Redesigning a minibinder against a Streptomyces DUF4240 protein

A tryptophan flanked by a phenylalanine and a leucine marks a hydrophobic site on the helices of this target, a DUF4240 domain-containing protein from Streptomyces. Arginines, a lysine and an aspartate line the rim. All structures and binding effects described here come from computation, not from measurement.

Target sequence: MEDPMLALEQRADFWDRPDGDWGDGVPEFDITREVRLKANSCYRLGSIALAREDWWFAECWLCGAMEADHPGAWFRFAALICRRGSRVFGGDGPDAYLRYLVEGAAGFGHGDAQRMRPLLEDRAVELPPFTSWEDPYYGPLILSALRSGISR

Starting minibinder, 64 residues: KEKIYEIAYDFIAKFLRSKVKNPDDLDLIVDILEAIYEAMQDVDPDDEEEIKKVVKEIIEEFAK

A model of the two together, with the target as the first chain:
Amino acid sequence: MEDPMLALEQRADFWDRPDGDWGDGVPEFDITREVRLKANSCYRLGSIALAREDWWFAECWLCGAMEADHPGAWFRFAALICRRGSRVFGGDGPDAYLRYLVEGAAGFGHGDAQRMRPLLEDRAVELPPFTSWEDPYYGPLILSALRSGISR
Amino acid sequence: KEKIYEIAYDFIAKFLRSKVKNPDDLDLIVDILEAIYEAMQDVDPDDEEEIKKVVKEIIEEFAK
Repeated sequence: MEDPMLALEQRADFWDRPDGDWGDGVPEFDITREVRLKANSCYRLGSIALAREDWWFAECWLCGAMEADHPGAWFRFAALICRRGSRVFGGDGPDAYLRYLVEGAAGFGHGDAQRMRPLLEDRAVELPPFTSWEDPYYGPLILSALRSGISR
Repeated sequence: KEKIYEIAYDFIAKFLRSKVKNPDDLDLIVDILEAIYEAMQDVDPDDEEEIKKVVKEIIEEFAK
């Protein structure tokens, strides 16, 4: 069984291997070097934009990484909508969209999102210390929104 | 390495706004970052001023 944390790290760290030695880790998802570079670059720039509340750049670049199924990008896009508040993205409203994004992140291997899956089915879940999370900064924000709804 | 992304963000965002270019041109963004990555092979990662100079020069070349 593949470790979700390992899959996320493999997708996220392409840029951090300057010597070009990637091992044999890409073929499982049929992700080329170019797709990985694009996804990781968009994720990192989108994350900087998110932290700076540059909403348009954050949205564009995180969406670009999401197109490659980057689990971190799905998760941080969920954080984006939590931080912007109750903006309607369709007829179902922002809370339904949040659940969709968290389920997507979990499906692509994000460990924090997988931990939250019971909440998407309205089941209780034990809360581990946030210091043990893959994304300890944005995870609590998303958890709070899942439990209490996105702030208006 | 995270420092390099922060510096690149500052110059890329400025470039896109000054040229009224759409940030969703992801191929352009990747091309810029690849050029920065190659140039950083020869730059001391602790020399922030050299990093800024090199990043600025690269982005200005793409602006032509």

The binder's first helix lays Y9, I12 and L16 against that tryptophan, the target's W61, while its E6 and D10 form salt bridges with target R52. A loop and the second helix cover more of the site. Each mutant is compared with the parent, the best design so far, and its edits are kept only if it does better. Edits always refer to binder positions.

Are I29W and Y37M together a favourable change for binding? No, they are predicted to be unfavourable. In the parent's first contacts, I29 only grazes target L45 and W61, and Y37 rests on target W15. The mutant has no reliable pose. Tryptophan may be too bulky at 29, though the ring lost at 37 could also matter.

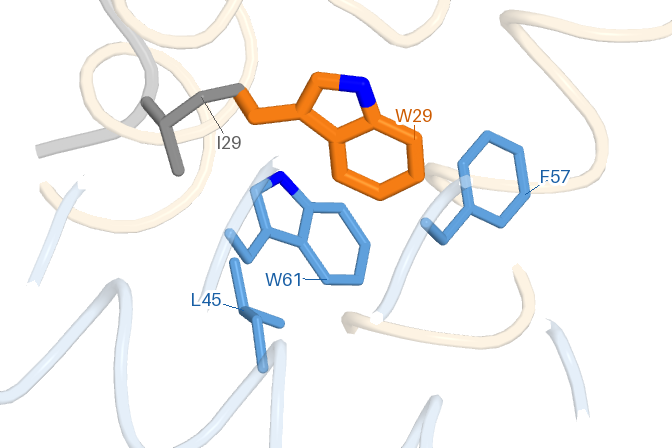
I29W near target L45, F57 and W61, with the old side chain gray, the new one orange and target residues blue. Only one of the repeated predictions is pictured each time, with dashes for its possible hydrogen bonds; a bond that most other predictions lack is treated as absent in the text.

Compare the E2D, L16V and Q41I mutant with the parent: which binds more tightly? Neither; they are predicted to be about equivalent. D2 gains a salt bridge with target R44, while the shorter V16 keeps target F57 but loses W61. Position 41 makes no lasting contact either way. Gain and loss may cancel, and the parent stays.

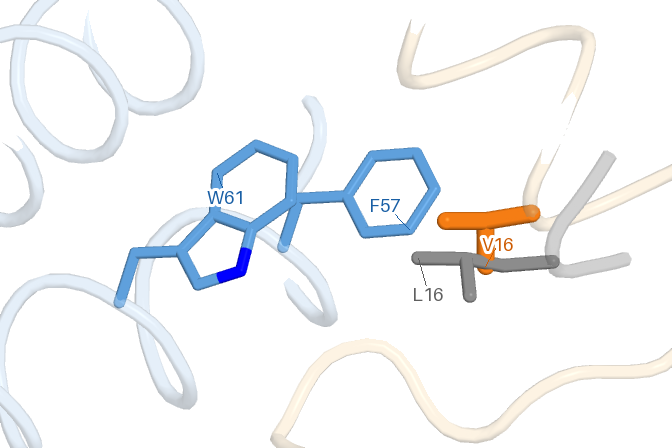
L16V beside target F57 and W61.

Is the D10K and L16I mutant an improvement or a regression? A regression, by prediction. Its placement is uncertain, but K10 puts a positive charge where D10 paired with target R52, which plausibly brings repulsion. Isoleucine also reshapes the side chain that lay on target F57 and W61.

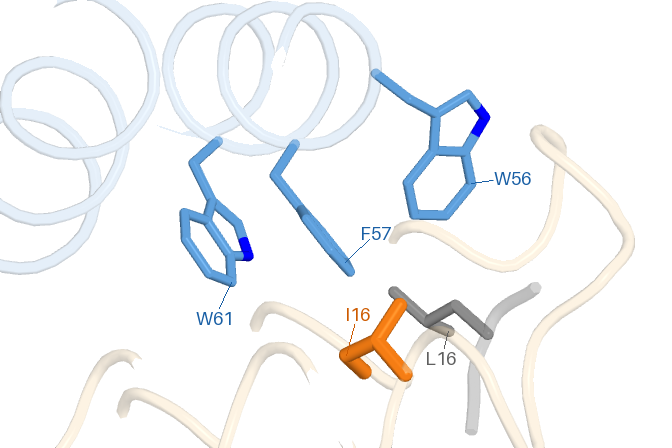
L16I beside target W56, F57 and W61.

Do Y5G, P23M and E34I make a stronger binder, a weaker one, or no difference? A weaker one is predicted, with no dependable pose. In the parent, Y5 leans on target R44, loop residue P23 nestles against target W56, F57, C60 and W61, and binder E34 is marginal. Losing proline's rigidity could hurt, as could putting flexible glycine in a helix.

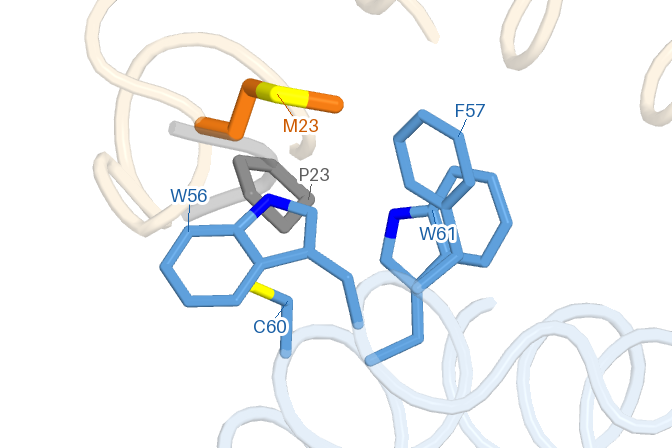
P23M among target W56, F57, C60 and W61.

Would E6Y with I12T favour binding? No, the prediction is unfavourable, and the mutant cannot be placed with confidence. Tyrosine cannot reproduce E6's salt bridge to target R52, and threonine brings a polar hydroxyl to where I12 met target W61. Either could be responsible.

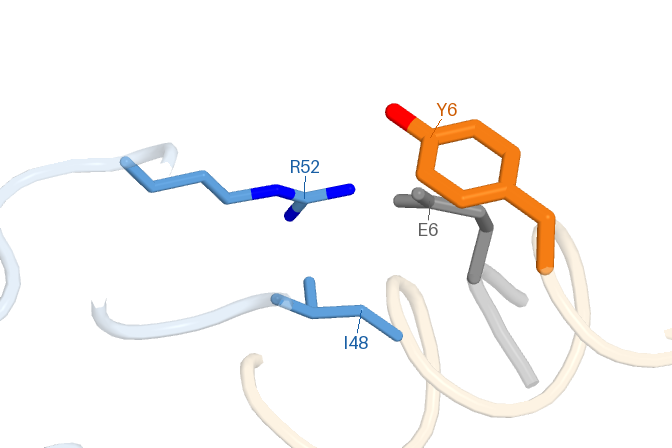
E6Y near target I48 and R52, with the mutant overlaid on the parent's pose.

Which holds the target more tightly, the parent or a mutant with Y9L, R17H and N22D? The parent is expected to. Its Y9, in the first helix, touches target L45, I48, A49, R52, F57 and W61 and hydrogen-bonds to D54. Leucine has neither that reach nor the hydroxyl. Histidine is also a poor substitute in R17's salt bridge to target D54, while N22 only skims target W56. No trustworthy pose emerges.

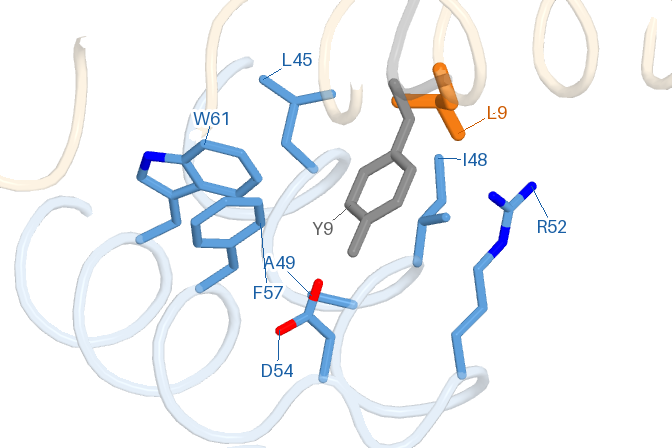
Y9L among target L45, I48, D54, F57 and W61, with the mutant overlaid on the parent's pose.

Do K1S and I29V improve on the parent or fall behind it? They are a predicted improvement, and this mutant becomes the parent. Position 1 has no regular target contact before or after. In the second helix, V29 settles against target W61, which I29 only brushed. The smaller side chain may allow a closer fit, although neither edit is tested alone.

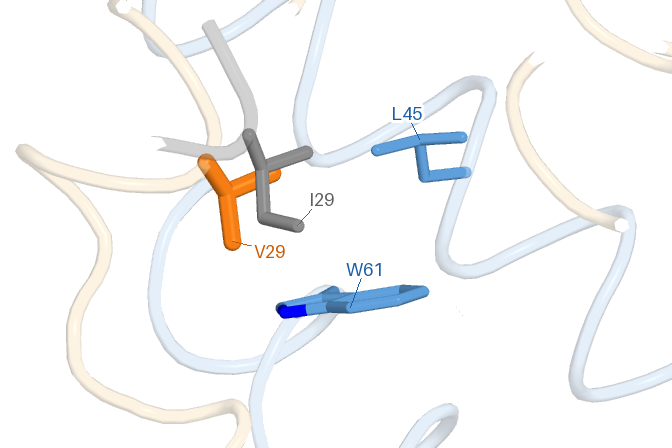
I29V beside target L45 and W61.

Where does E6Q with I12V belong: stronger, weaker or unchanged? Predicted binding is weaker, and the pose is unresolved. Glutamine has roughly glutamate's shape but lacks the charge that paired with target R52, a likely cost. Valine trims the side chain facing target W61, with an effect that cannot be separated here.

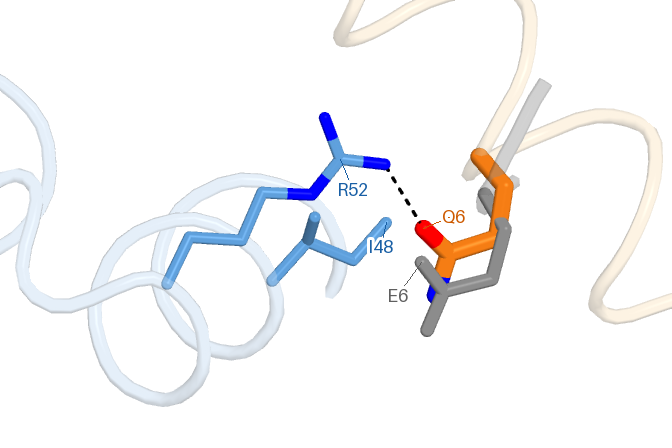
E6Q beside target I48 and R52.

Is the combination of E6M, D10Q and L33F favourable? No, it is predicted to be strongly unfavourable. Both acidic partners of target R52 disappear, and a rigid ring replaces the leucine lying against target W22, S41 and L45. Lost charge pairing and crowding are both plausible, but there is no reliable pose to check.

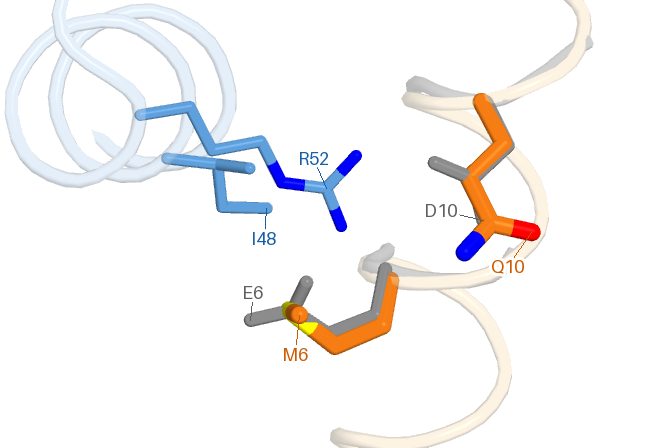
E6M and D10Q near target I48 and R52, with the mutant overlaid on the parent's pose.

Between the Y5K and D24E mutant and the parent, which binds better? The calculations favour the parent and leave the mutant's position uncertain. Y5 lies against target W22 and R44, and a lysine there might be repelled by the arginine. D24E lengthens a loop residue that touched target C60.

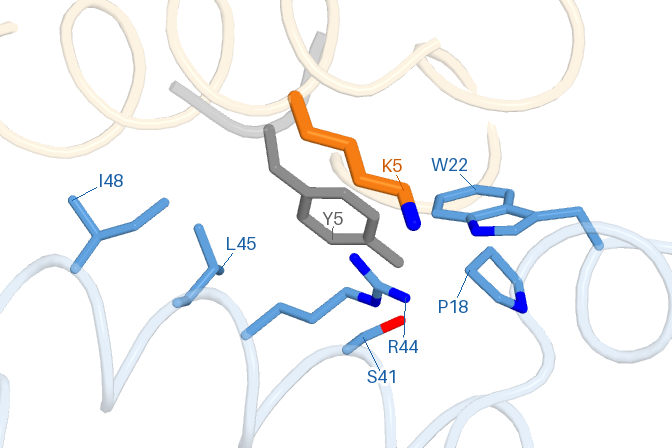
Y5K near target W22, R44 and L45, with the mutant overlaid on the parent's pose.

Do A13Q, L33F and E34R amount to an improvement or a regression? A large predicted regression, without a credible pose. All three enlarge interface residues: A13 sits against target F57, L33 against target W22, S41 and L45, and binder E34 against target L37. Phenylalanine at 33 has now appeared in two large losses, suggesting little room there.

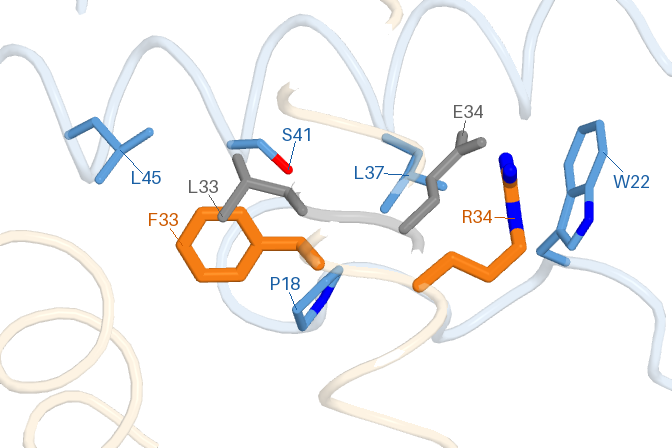
L33F and E34R near target W22, L37, S41 and L45.

How would you sort E2N, I12V and L33G: stronger, weaker or no change? Much stronger, by prediction, and all three pass into the new parent. N2 gives up a salt bridge to target R44, V12 still rests on target W61, and G33 only grazes target S41, L45 and W61. The binder also shifts. Its V20 and V29 reach target W56 and its L26 reaches C60, while its P23 leaves W56 and F57 and its Y5 leaves W22.

Removing the side chain at 33 may let the second helix reseat, though no mutant isolates this edit. Notice that I12V lost alongside E6Q, so sharing in a loss does not condemn an edit.

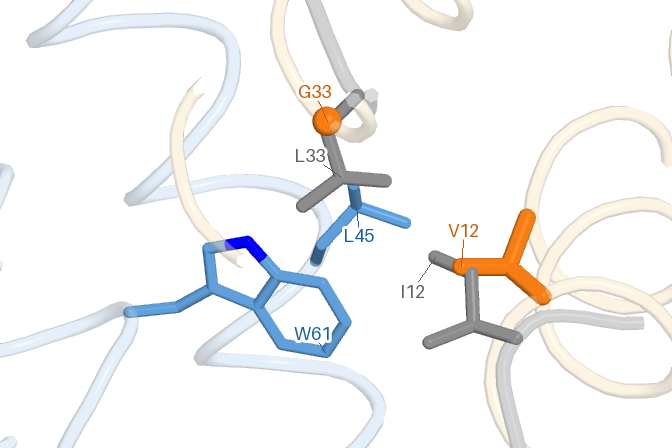
L33G and I12V near target L45 and W61, with the old binder overlaid on the new pose.

Is Y5A with L26K a favourable change? Yes, it is predicted to be, and both edits are kept. A5 barely reaches target R44, whereas K26 preserves leucine's contacts with target W56 and C60, presumably through its hydrocarbon stem. Binder V20 and V29 leave target W56, but binder E34 gains target C42, and Y37 gains hydrogen bonds to target E34 and, through backbone, S41. The benefit may lie in these adjustments along the second helix.

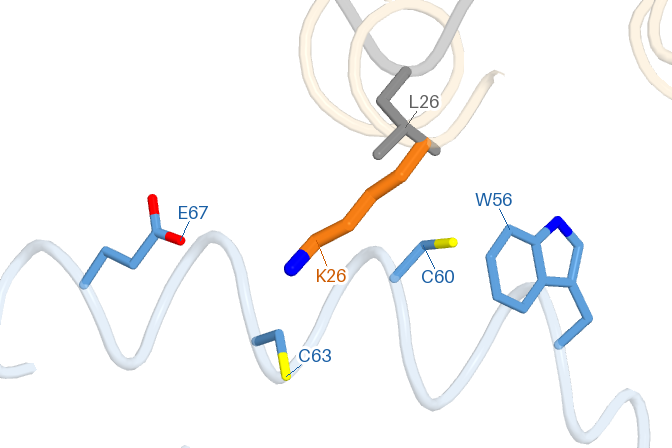
L26K near target W56, C60, C63 and E67.

Set Y9W, G33T and Q41Y against the parent: which design binds more tightly? The parent, by a wide predicted margin. Tryptophan adds bulk and removes the hydroxyl Y9 offers target D54. Threonine restores a side chain where G33 makes a backbone hydrogen bond with target S41, and tyrosine enlarges the residue against target L37. The mutant finds no convincing pose, and crowding at any of these places could be why.

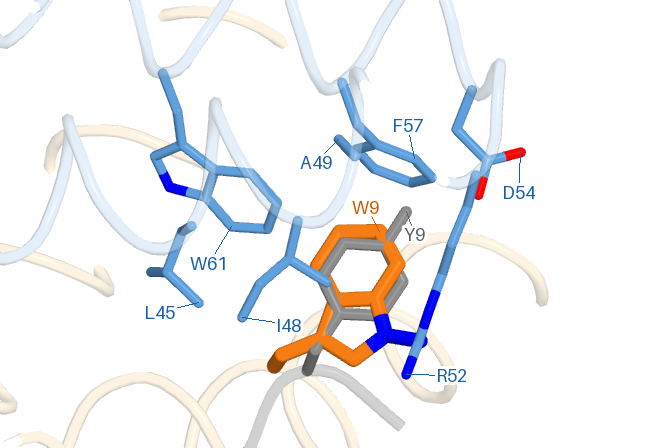
Y9W among target L45, I48, D54, F57 and W61.

Are N2S and I36W a step forward or back? A step back, in the prediction. Position 2 just brushes target R44 either way. I36 sits against target L45, but the larger W36 only skims S41 and L45, and binder Y37 loses its backbone hydrogen bond to target S41. The ring probably fits less well.

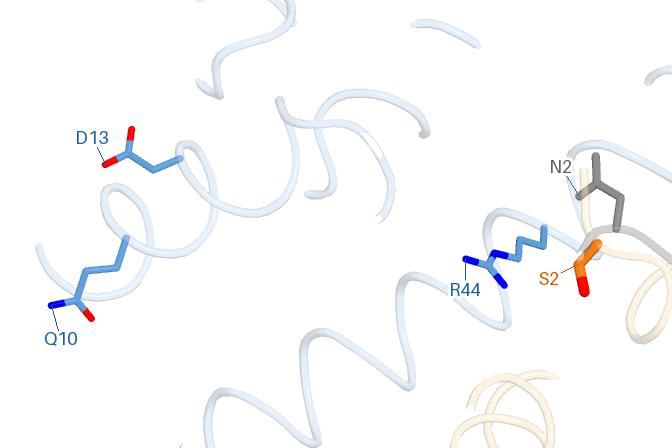
N2S near target Q10, D13 and R44.

Do L16F and E34I strengthen binding, weaken it or leave it alone? They are predicted to weaken it greatly. F16 keeps target F57 but loses W61, and I34 trades target K38 for S41 while keeping C42. Despite some new contacts elsewhere, binder Y9 loses target L45, and R17 loses both F57 and its salt bridge to D54. V16 also lost W61 with no net penalty, so the wider disruption seems the likelier cause.

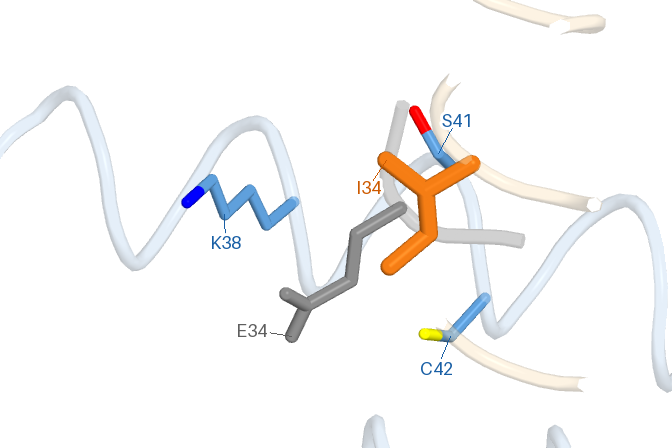
E34I beside target K38, S41 and C42.

Would N2A and Y9H be good for binding? No, the computed effect is strongly unfavourable, with no settled pose. N2 hardly touches the target, so suspicion falls on histidine, which is shorter and more polar than tyrosine and unlikely to span both the hydrophobic patch and target D54.

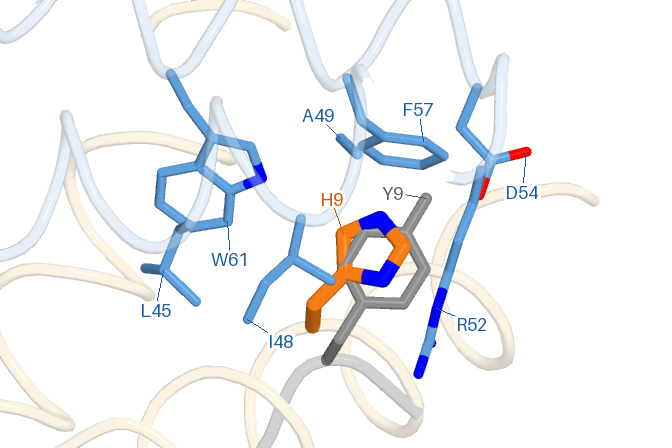
Y9H among target L45, I48, D54, F57 and W61.

Which is the tighter binder, the E6D and M40Y mutant or the parent? The parent is predicted to be far tighter. D6 keeps the charge but seems too short, losing the salt bridge to target R52 and the packing on I48. Y40 abandons methionine's contacts with target S41 and R44. Binder A5 gains R44, but binder V30, E34 and I36 lose target G64, C42 and L45, respectively.

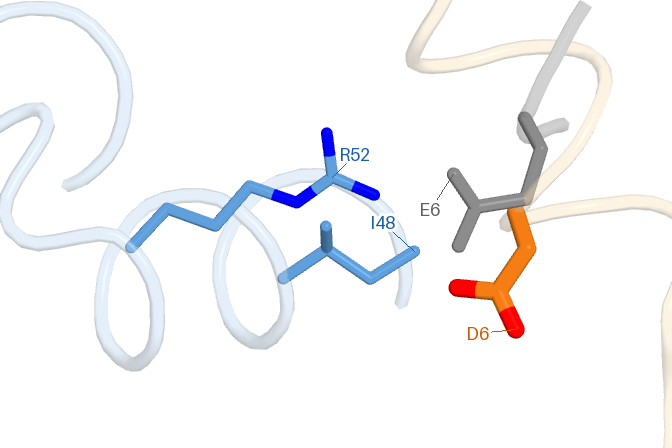
E6D beside target I48 and R52.

The best design overall is therefore the one carrying K1S, E2N, Y5A, I12V, L26K, I29V and L33G. It is predicted to bind far better than the start, with a confidently modelled interface.

Final sequence: SNKIAEIAYDFVAKFLRSKVKNPDDKDLVVDIGEAIYEAMQDVDPDDEEEIKKVVKEIIEEFAK

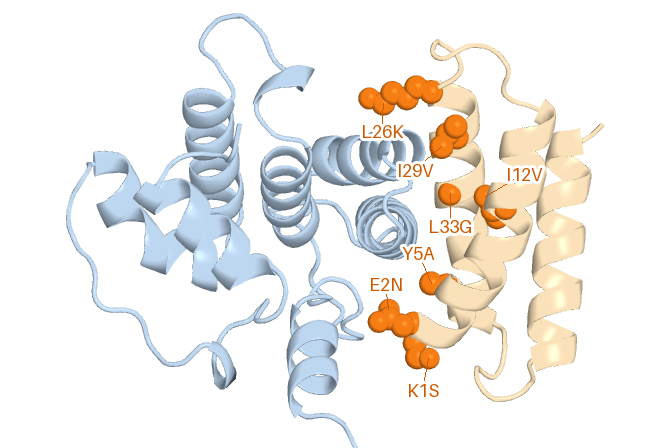
The final complex, with the target pale blue, the binder pale orange and side chains that differ from the start as orange spheres.

What does this target want from a binder? On the first helix, the predictions favour tyrosine at 9, spanning the patch from target L45 to W61 and hydrogen-bonding to D54. They favour glutamate at 6 and aspartate at 10 for target R52, and arginine at 17 for target D54. Every mutant that alters one of these positions fares worse, though always with other edits present. Compact nonpolar residues, V12, A13 and L16, cover target F57 and W61.

On the second helix, the predictions favour a close fit: valine at 29 against target W61, glycine at 33 beside target S41, isoleucine at 36 on target L45 and methionine at 40 on target S41 and R44. Binder K26, E34 and Y37 extend the interface along its edges. The changes to avoid, by these predictions, are removing or shortening the charged side chains, replacing Y9, and putting aromatic rings at 16, 29, 33, 36 or 40.